# Mutating a minibinder against 4a-hydroxytetrahydrobiopterin dehydratase

Our target was this sequence from 4a-hydroxytetrahydrobiopterin dehydratase: MNAISELAGLDAHHPDVDLRYDGVIVRLITVAPDYYGLSERDLALARQISTIARKLGVPADPSIVQTVLVTIDARDIPTVKPFWRAVLGYQDRDDSPEDLVDPRGRGASLWFQKIGAPDPERNRMHIDIWVPPDQAQARIAAAIAAGGHLVTDEYAPAWWTLADPEGNLADVATTMSRD

We started from this 65-residue minibinder: FKRIVKMRKGKLYLVDKETGEEEEKTLDELLGGEVPFSEIELQNIRQRLEFIFPLSPNAKPASSN

Here is the predicted structure of the unmutated complex.
Amino acid sequence: MNAISELAGLDAHHPDVDLRYDGVIVRLITVAPDYYGLSERDLALARQISTIARKLGVPADPSIVQTVLVTIDARDIPTVKPFWRAVLGYQDRDDSPEDLVDPRGRGASLWFQKIGAPDPERNRMHIDIWVPPDQAQARIAAAIAAGGHLVTDEYAPAWWTLADPEGNLADVATTMSRD
Amino acid sequence: FKRIVKMRKGKLYLVDKETGEEEEKTLDELLGGEVPFSEIELQNIRQRLEFIFPLSPNAKPASSN
């Protein structure tokens, strides 16, 4: 536990640290009035964290990093978004009018995708799972082996769309091939 | 902070906020060769860096006097 305490005690530019029974997650991003993203401060902090982790013999495993969000297809986002904001107790993102986020940092974010006409054979909600690029094919293979099927790989490697046996959709997504 | 990181077409740039001068860099170059890719992941949704340190249930339980 000393390794976790030392990582959590970093100063100067405080990371977001999530202490769990089975591990520690450290997230680095700069949030300022005029900027949301990575800055040189995050890079410096990443170097400090890596140095401390190596000294303490605490190995990192980036292969298990993922982010889950829920996509809601909407014909008119301003009409449906207030309901979801209210029922979830979520808030807007200043930098993305199509998102809702949990201010507690615990719940999955929502992303509203504008659609024209709904597809009556498809749910208007699906799950997006963002995984490291080198984990995507294994995740897809496991999902298919568990009874799913590939709906489309048209946008691979940016994402693949899968369905469960009843047609509920999930996207497996990566950072690759995105502009 | 004076410099930020931008991503375009899967490439990374170190950008001076005030002048707009940009240098293309790899993530390894941005981290000075000091953080191996085996330790960190760049997440696209919010362009953040993450470390995950899994803990063994048996790792180093405190021994006390």

The target site included a strand running through Val26 and Leu28, a helix carrying Leu43 and Arg47, the nearby Tyr35 and Leu38, and a charged loop around Arg93. Nobody measured binding; every structure and outcome here is a computed prediction.

Each trial mutated the binder and was compared with the best design so far, the reference.

## Ile4→Met and Arg46→Ser

The predicted outcome of Ile4→Met with Arg46→Ser was a less stable complex. Methionine kept isoleucine's contact with target Tyr35. In the binder's loop, however, arginine had touched target Tyr36 and hydrogen-bonded to Ser109, whereas serine hardly reached the surface, the likelier cause.

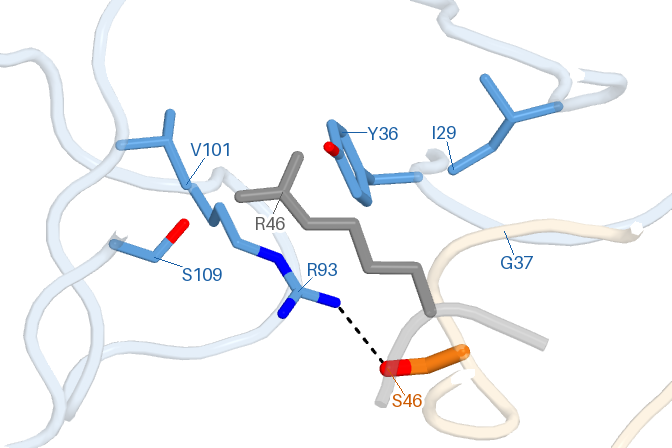
Arg46→Ser near target Tyr36, Arg93 and Ser109, with the old side chain gray, the new one orange and target residues blue. These views use one predicted model apiece and draw its polar contacts as dashes; only those that persist from model to model count as bonds in the text.

## Val5→Ala and Glu39→Ala

Introducing Val5→Ala and Glu39→Ala lowered predicted affinity. Valine, in the first strand, had rested against target Leu38, while the loop glutamate had bonded to target Ser50 and Arg54. Alanine offers less bulk and no charge, but the mutant could not be placed reliably, so its contacts were unknown.

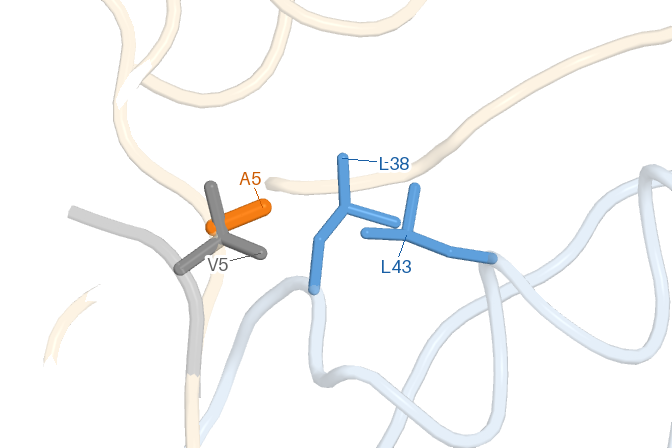
Val5→Ala beside target Leu38 and Leu43.

## Lys9→Asn and Pro54→Val

Lys9→Asn with Pro54→Val was worth a look, because it greatly improved predicted binding. Both mutations entered the reference.

Lysine had leaned on target Asp179; asparagine made backbone hydrogen bonds with Arg178 and Asp179. Proline, in the binder's last strand, had simply touched target Asp61; valine paired with its backbone and met Ile64. Unlike proline, valine has an amide hydrogen to donate, which may have helped. But the pose also shifted, and neither mutation was tested alone.

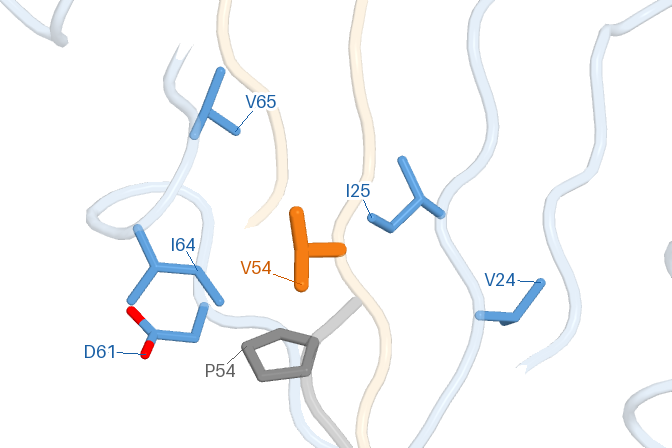
Pro54→Val near target Asp61 and Ile64, with the old binder laid onto the new pose.

## Arg8→Leu and Asn58→Asp

Arg8→Leu with Asn58→Asp was a large loss for predicted binding. Arginine had grazed target Arg178 and Asp179, and asparagine Tyr21; neither replacement held a contact. Binder Met7, Asn9 and Asn44 also lost interactions with the target's tail, perhaps because the more negative binder suited the region around Asp179 less well.

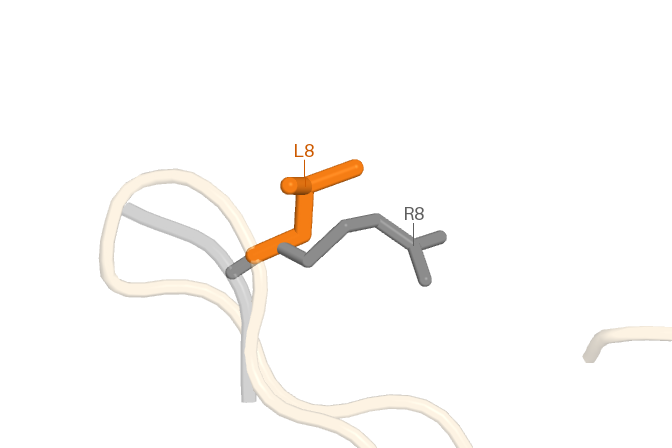
Arg8→Leu, with the old binder laid onto the new pose and no target residue near enough to draw.

## Val5→Leu and Glu34→Gln

Honestly, the Val5→Leu, Glu34→Gln mutant looked like a big step backward in the prediction. Leucine kept valine's contacts with target Tyr35, Leu38 and Leu43. Glutamine still touched target Arg47 but, being neutral, gave up the salt bridge. The pose shifted and bonds to the target's tail disappeared; either extra bulk or lost charge could have been responsible.

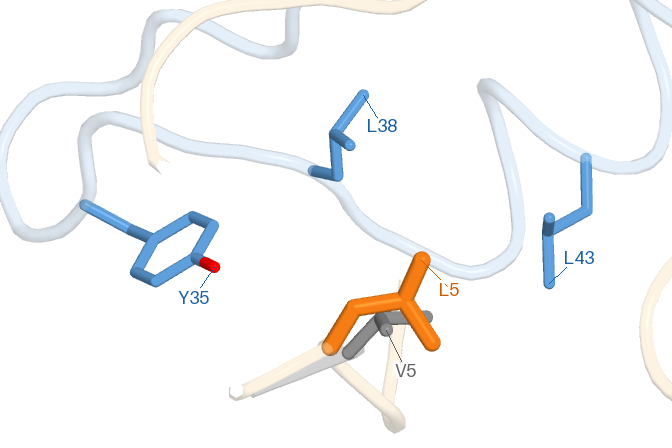
Val5→Leu among target Tyr35, Leu38 and Leu43.

## Val35→Ala and Arg48→Ala

Per the model, Val35→Ala with Arg48→Ala probably impaired recognition severely. Valine had covered target Arg47 and Ser50, and arginine had lain across target Ile29, Tyr36 and Arg93. Trimming both plausibly removed support at separate patches, though the mutant's placement was too uncertain to tell.

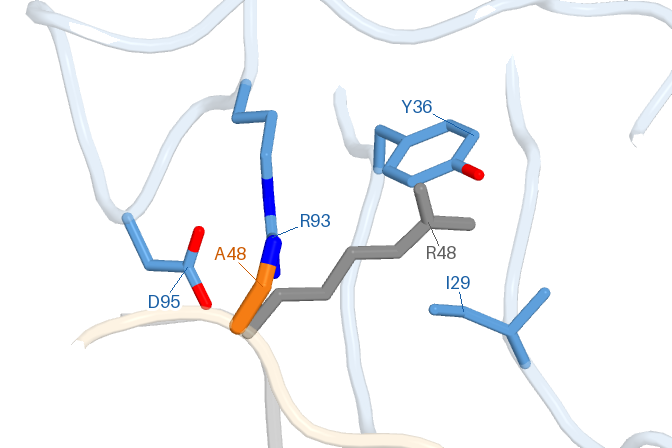
Arg48→Ala near target Ile29, Tyr36, Arg93 and Asp95.

## Gln47→Gly and Leu49→Met

The computed outcome of Gln47→Gly with Leu49→Met was a more stable complex, and both were carried forward. Glutamine had only brushed target Tyr36 and Arg93, and glycine still brushed Tyr36. Methionine kept leucine's side-chain contact with target Leu38 but lost the backbone bond. These contacts did not explain the gain; glycine may have eased the loop's turn into the last strand.

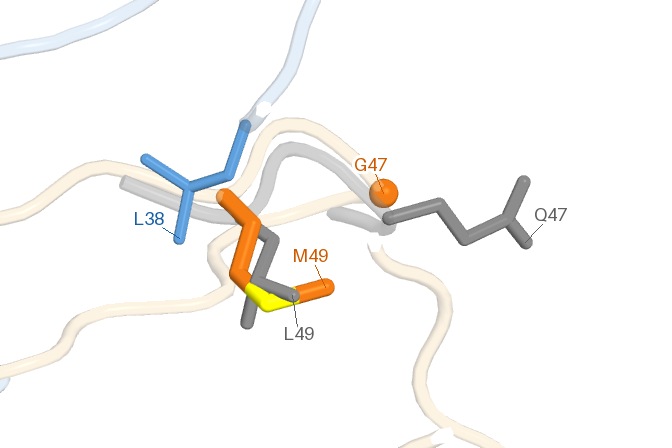
Leu49→Met and Gln47→Gly, with target Leu38.

## Arg48→Tyr and Val54→Asn

Introducing Arg48→Tyr and Val54→Asn sharply lowered predicted affinity. In this reference, arginine formed a salt bridge with target Asp95, despite the like charge of nearby Arg93. Tyrosine touched Arg93 but lost Asp95 and Tyr36. Asparagine preserved valine's contacts, although a polar amide may suit target Ile64 poorly.

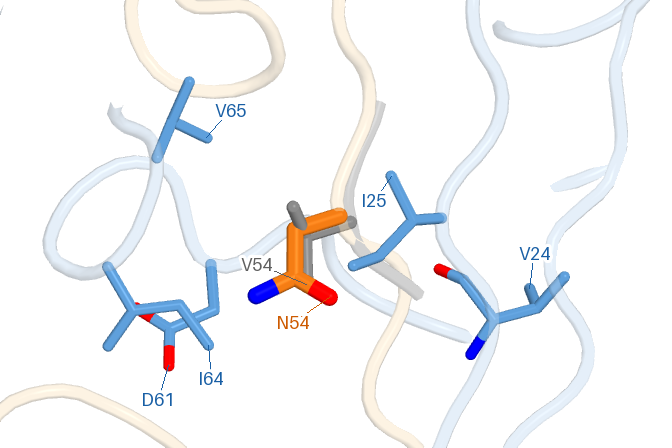
Val54→Asn near target Asp61 and Ile64.

## Ile4→Val and Phe51→Leu

Ile4→Val with Phe51→Leu was worth a look, because it hardly moved predicted binding, leaving the reference in place. Valine kept target Tyr35 and added Ser39. Leucine lost phenylalanine's reach to target Leu43 and Ala46 but retained Leu38 and the backbone pairing with Leu28. A smaller hydrophobic residue apparently sufficed.

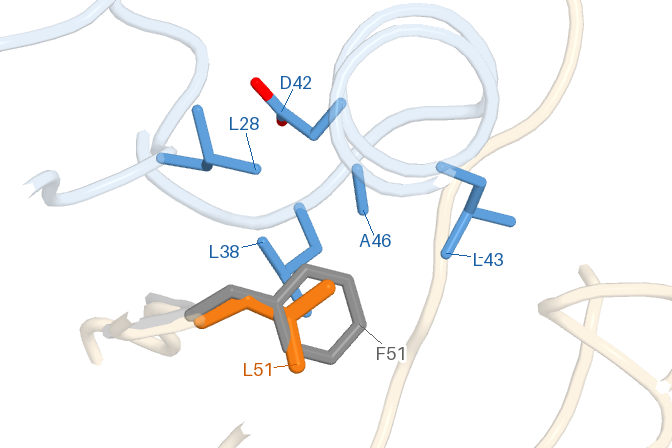
Phe51→Leu among target Leu28, Leu38, Leu43 and Ala46.

## Val5→Ala and Arg46→Lys

Val5→Ala with Arg46→Lys was a major loss for modelled binding. Alanine retained its backbone bonds but lost the packing against target Leu38 and Leu43. Arginine had formed salt bridges with target Glu98 and Asp99, touched Trp111 and made a backbone hydrogen bond with Arg93. Lysine merely rested against Leu69 and Trp111, suggesting that charge alone could not replace arginine's branched, hydrogen-bonding tip.

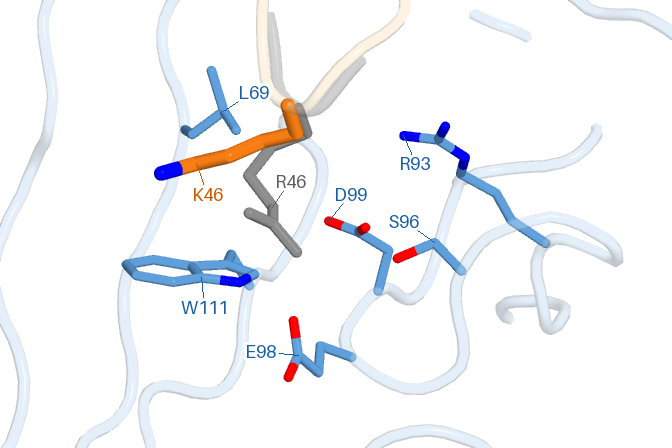
Arg46→Lys near target Leu69, Glu98, Asp99 and Trp111.

## Arg3→Tyr and Lys60→Arg

Honestly, the Arg3→Tyr, Lys60→Arg mutant looked like a wash in the model, and the reference stayed. Tyrosine lost the salt bridge to target Glu40 but kept the packing and backbone bonds, which perhaps mattered more. Position 60 went from skimming target Asp61 to no lasting contact.

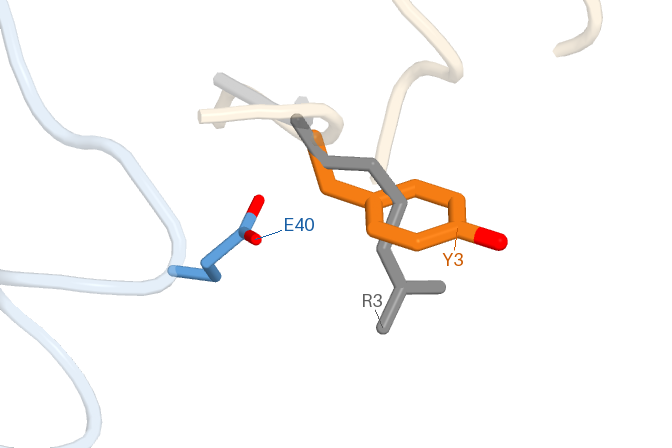
Arg3→Tyr beside target Glu40.

## Ile4→Val and Phe37→Lys

Per the model, Ile4→Val with Phe37→Lys probably left recognition intact, so the reference stood. Valine again kept target Tyr35 and gained Ser39. Both phenylalanine and lysine only grazed target Pro62, so this loop position seemingly had little to lose.

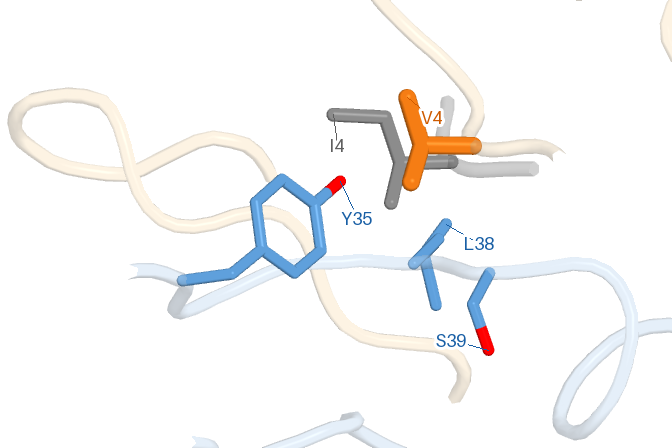
Ile4→Val near target Tyr35, Leu38 and Ser39.

## Arg46→Ile and Arg48→Phe

The predicted outcome of Arg46→Ile with Arg48→Phe was a much less stable complex. Isoleucine touched target Leu69 and Trp111, and phenylalanine kept Tyr36, but the salt bridges to Asp95, Glu98 and Asp99 were gone. Hydrophobic contact seemed a poor substitute at this acidic patch.

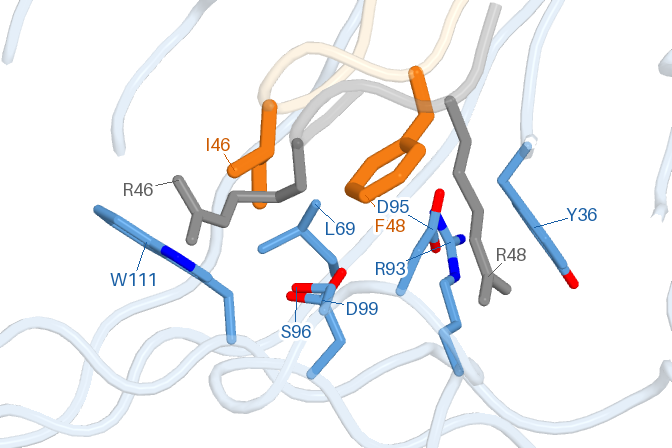
Arg46→Ile and Arg48→Phe near target Tyr36, Asp95, Asp99 and Trp111.

## Gln43→Ser and Ile52→Val

Introducing Gln43→Ser and Ile52→Val lowered expected affinity. Glutamine had hydrogen-bonded from its strand to target Thr67; serine, probably too short, just skimmed Thr175. Valine kept isoleucine's contacts with target Arg27 and Val65, making the missing bond the more visible suspect.

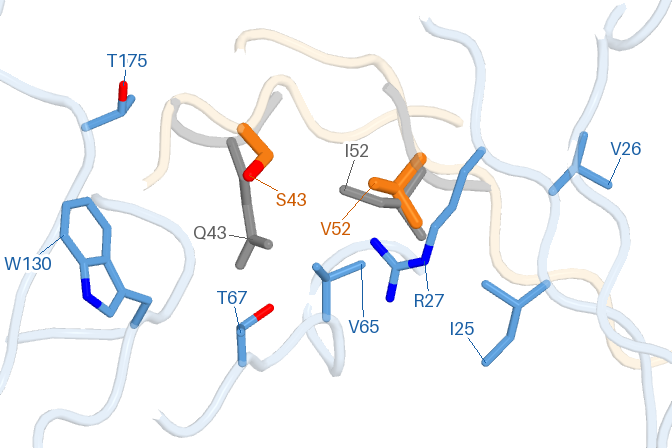
Ile52→Val and Gln43→Ser near target Arg27, Val65, Thr67 and Thr175.

## Arg46→Lys and Phe53→Met

Arg46→Lys with Phe53→Met was worth a look, because it strongly impaired predicted binding. Methionine preserved phenylalanine's backbone pairing with target Val26 and its contacts with Ala46, Ile49 and Ser50. Lysine again lost the salt bridges to target Glu98 and Asp99, and binder Arg48 lost Asp95. The repetition pointed toward position 46, without clearing methionine.

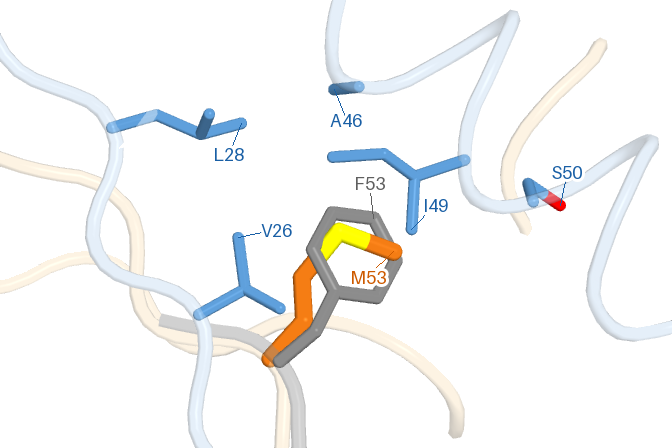
Phe53→Met among target Val26, Ala46, Ile49 and Ser50.

## Arg3→Leu and Lys17→Ser

Arg3→Leu with Lys17→Ser was predicted to be binding-neutral and was not kept. Like tyrosine, leucine held target Glu40 through backbone bonds and packing, with no salt bridge. Serine gave up only lysine's glancing contact with target Asp34.

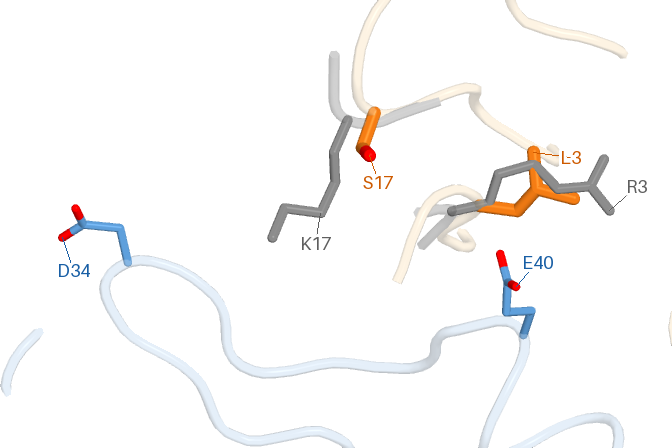
Arg3→Leu and Lys17→Ser, with target Asp34 and Glu40.

## What the predictions favored

The best design carried Lys9→Asn, Gln47→Gly, Leu49→Met and Pro54→Val, and was predicted to bind far better than the start: FKRIVKMRNGKLYLVDKETGEEEEKTLDELLGGEVPFSEIELQNIRGRMEFIFVLSPNAKPASSN

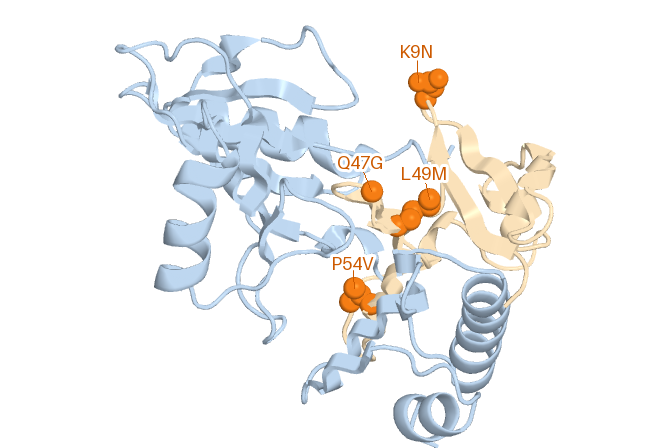
The final complex, with the target pale blue, the binder pale orange and side chains that differ from the start as orange spheres.

Since mutations came in pairs, lessons about single positions remain inferences. The predictions favored a last strand that paired through binder Phe51, Phe53 and Leu55 with target Leu28, Val26 and Val24, while laying hydrophobic side chains against the neighboring helix. Valine at binder position 54 added a backbone bond to target Asp61, and glycine at 47 with methionine at 49 suited the strand's entrance.

At the target's acidic loop, they favored binder Arg46 and Arg48; every design replacing either fared worse, even with lysine at 46. They also favored keeping binder Val5 against target Leu38 and Leu43, and Gln43 within reach of target Thr67. Binder positions 3, 17, 37 and 60 appeared forgiving, while 4 and 51 accepted somewhat smaller hydrophobic residues.

The changes they argued against were replacing those two arginines, resizing Val5 and, more tentatively, stripping side chains from binder Glu34, Val35 and Glu39 of their charge or bulk where they met the target's helix.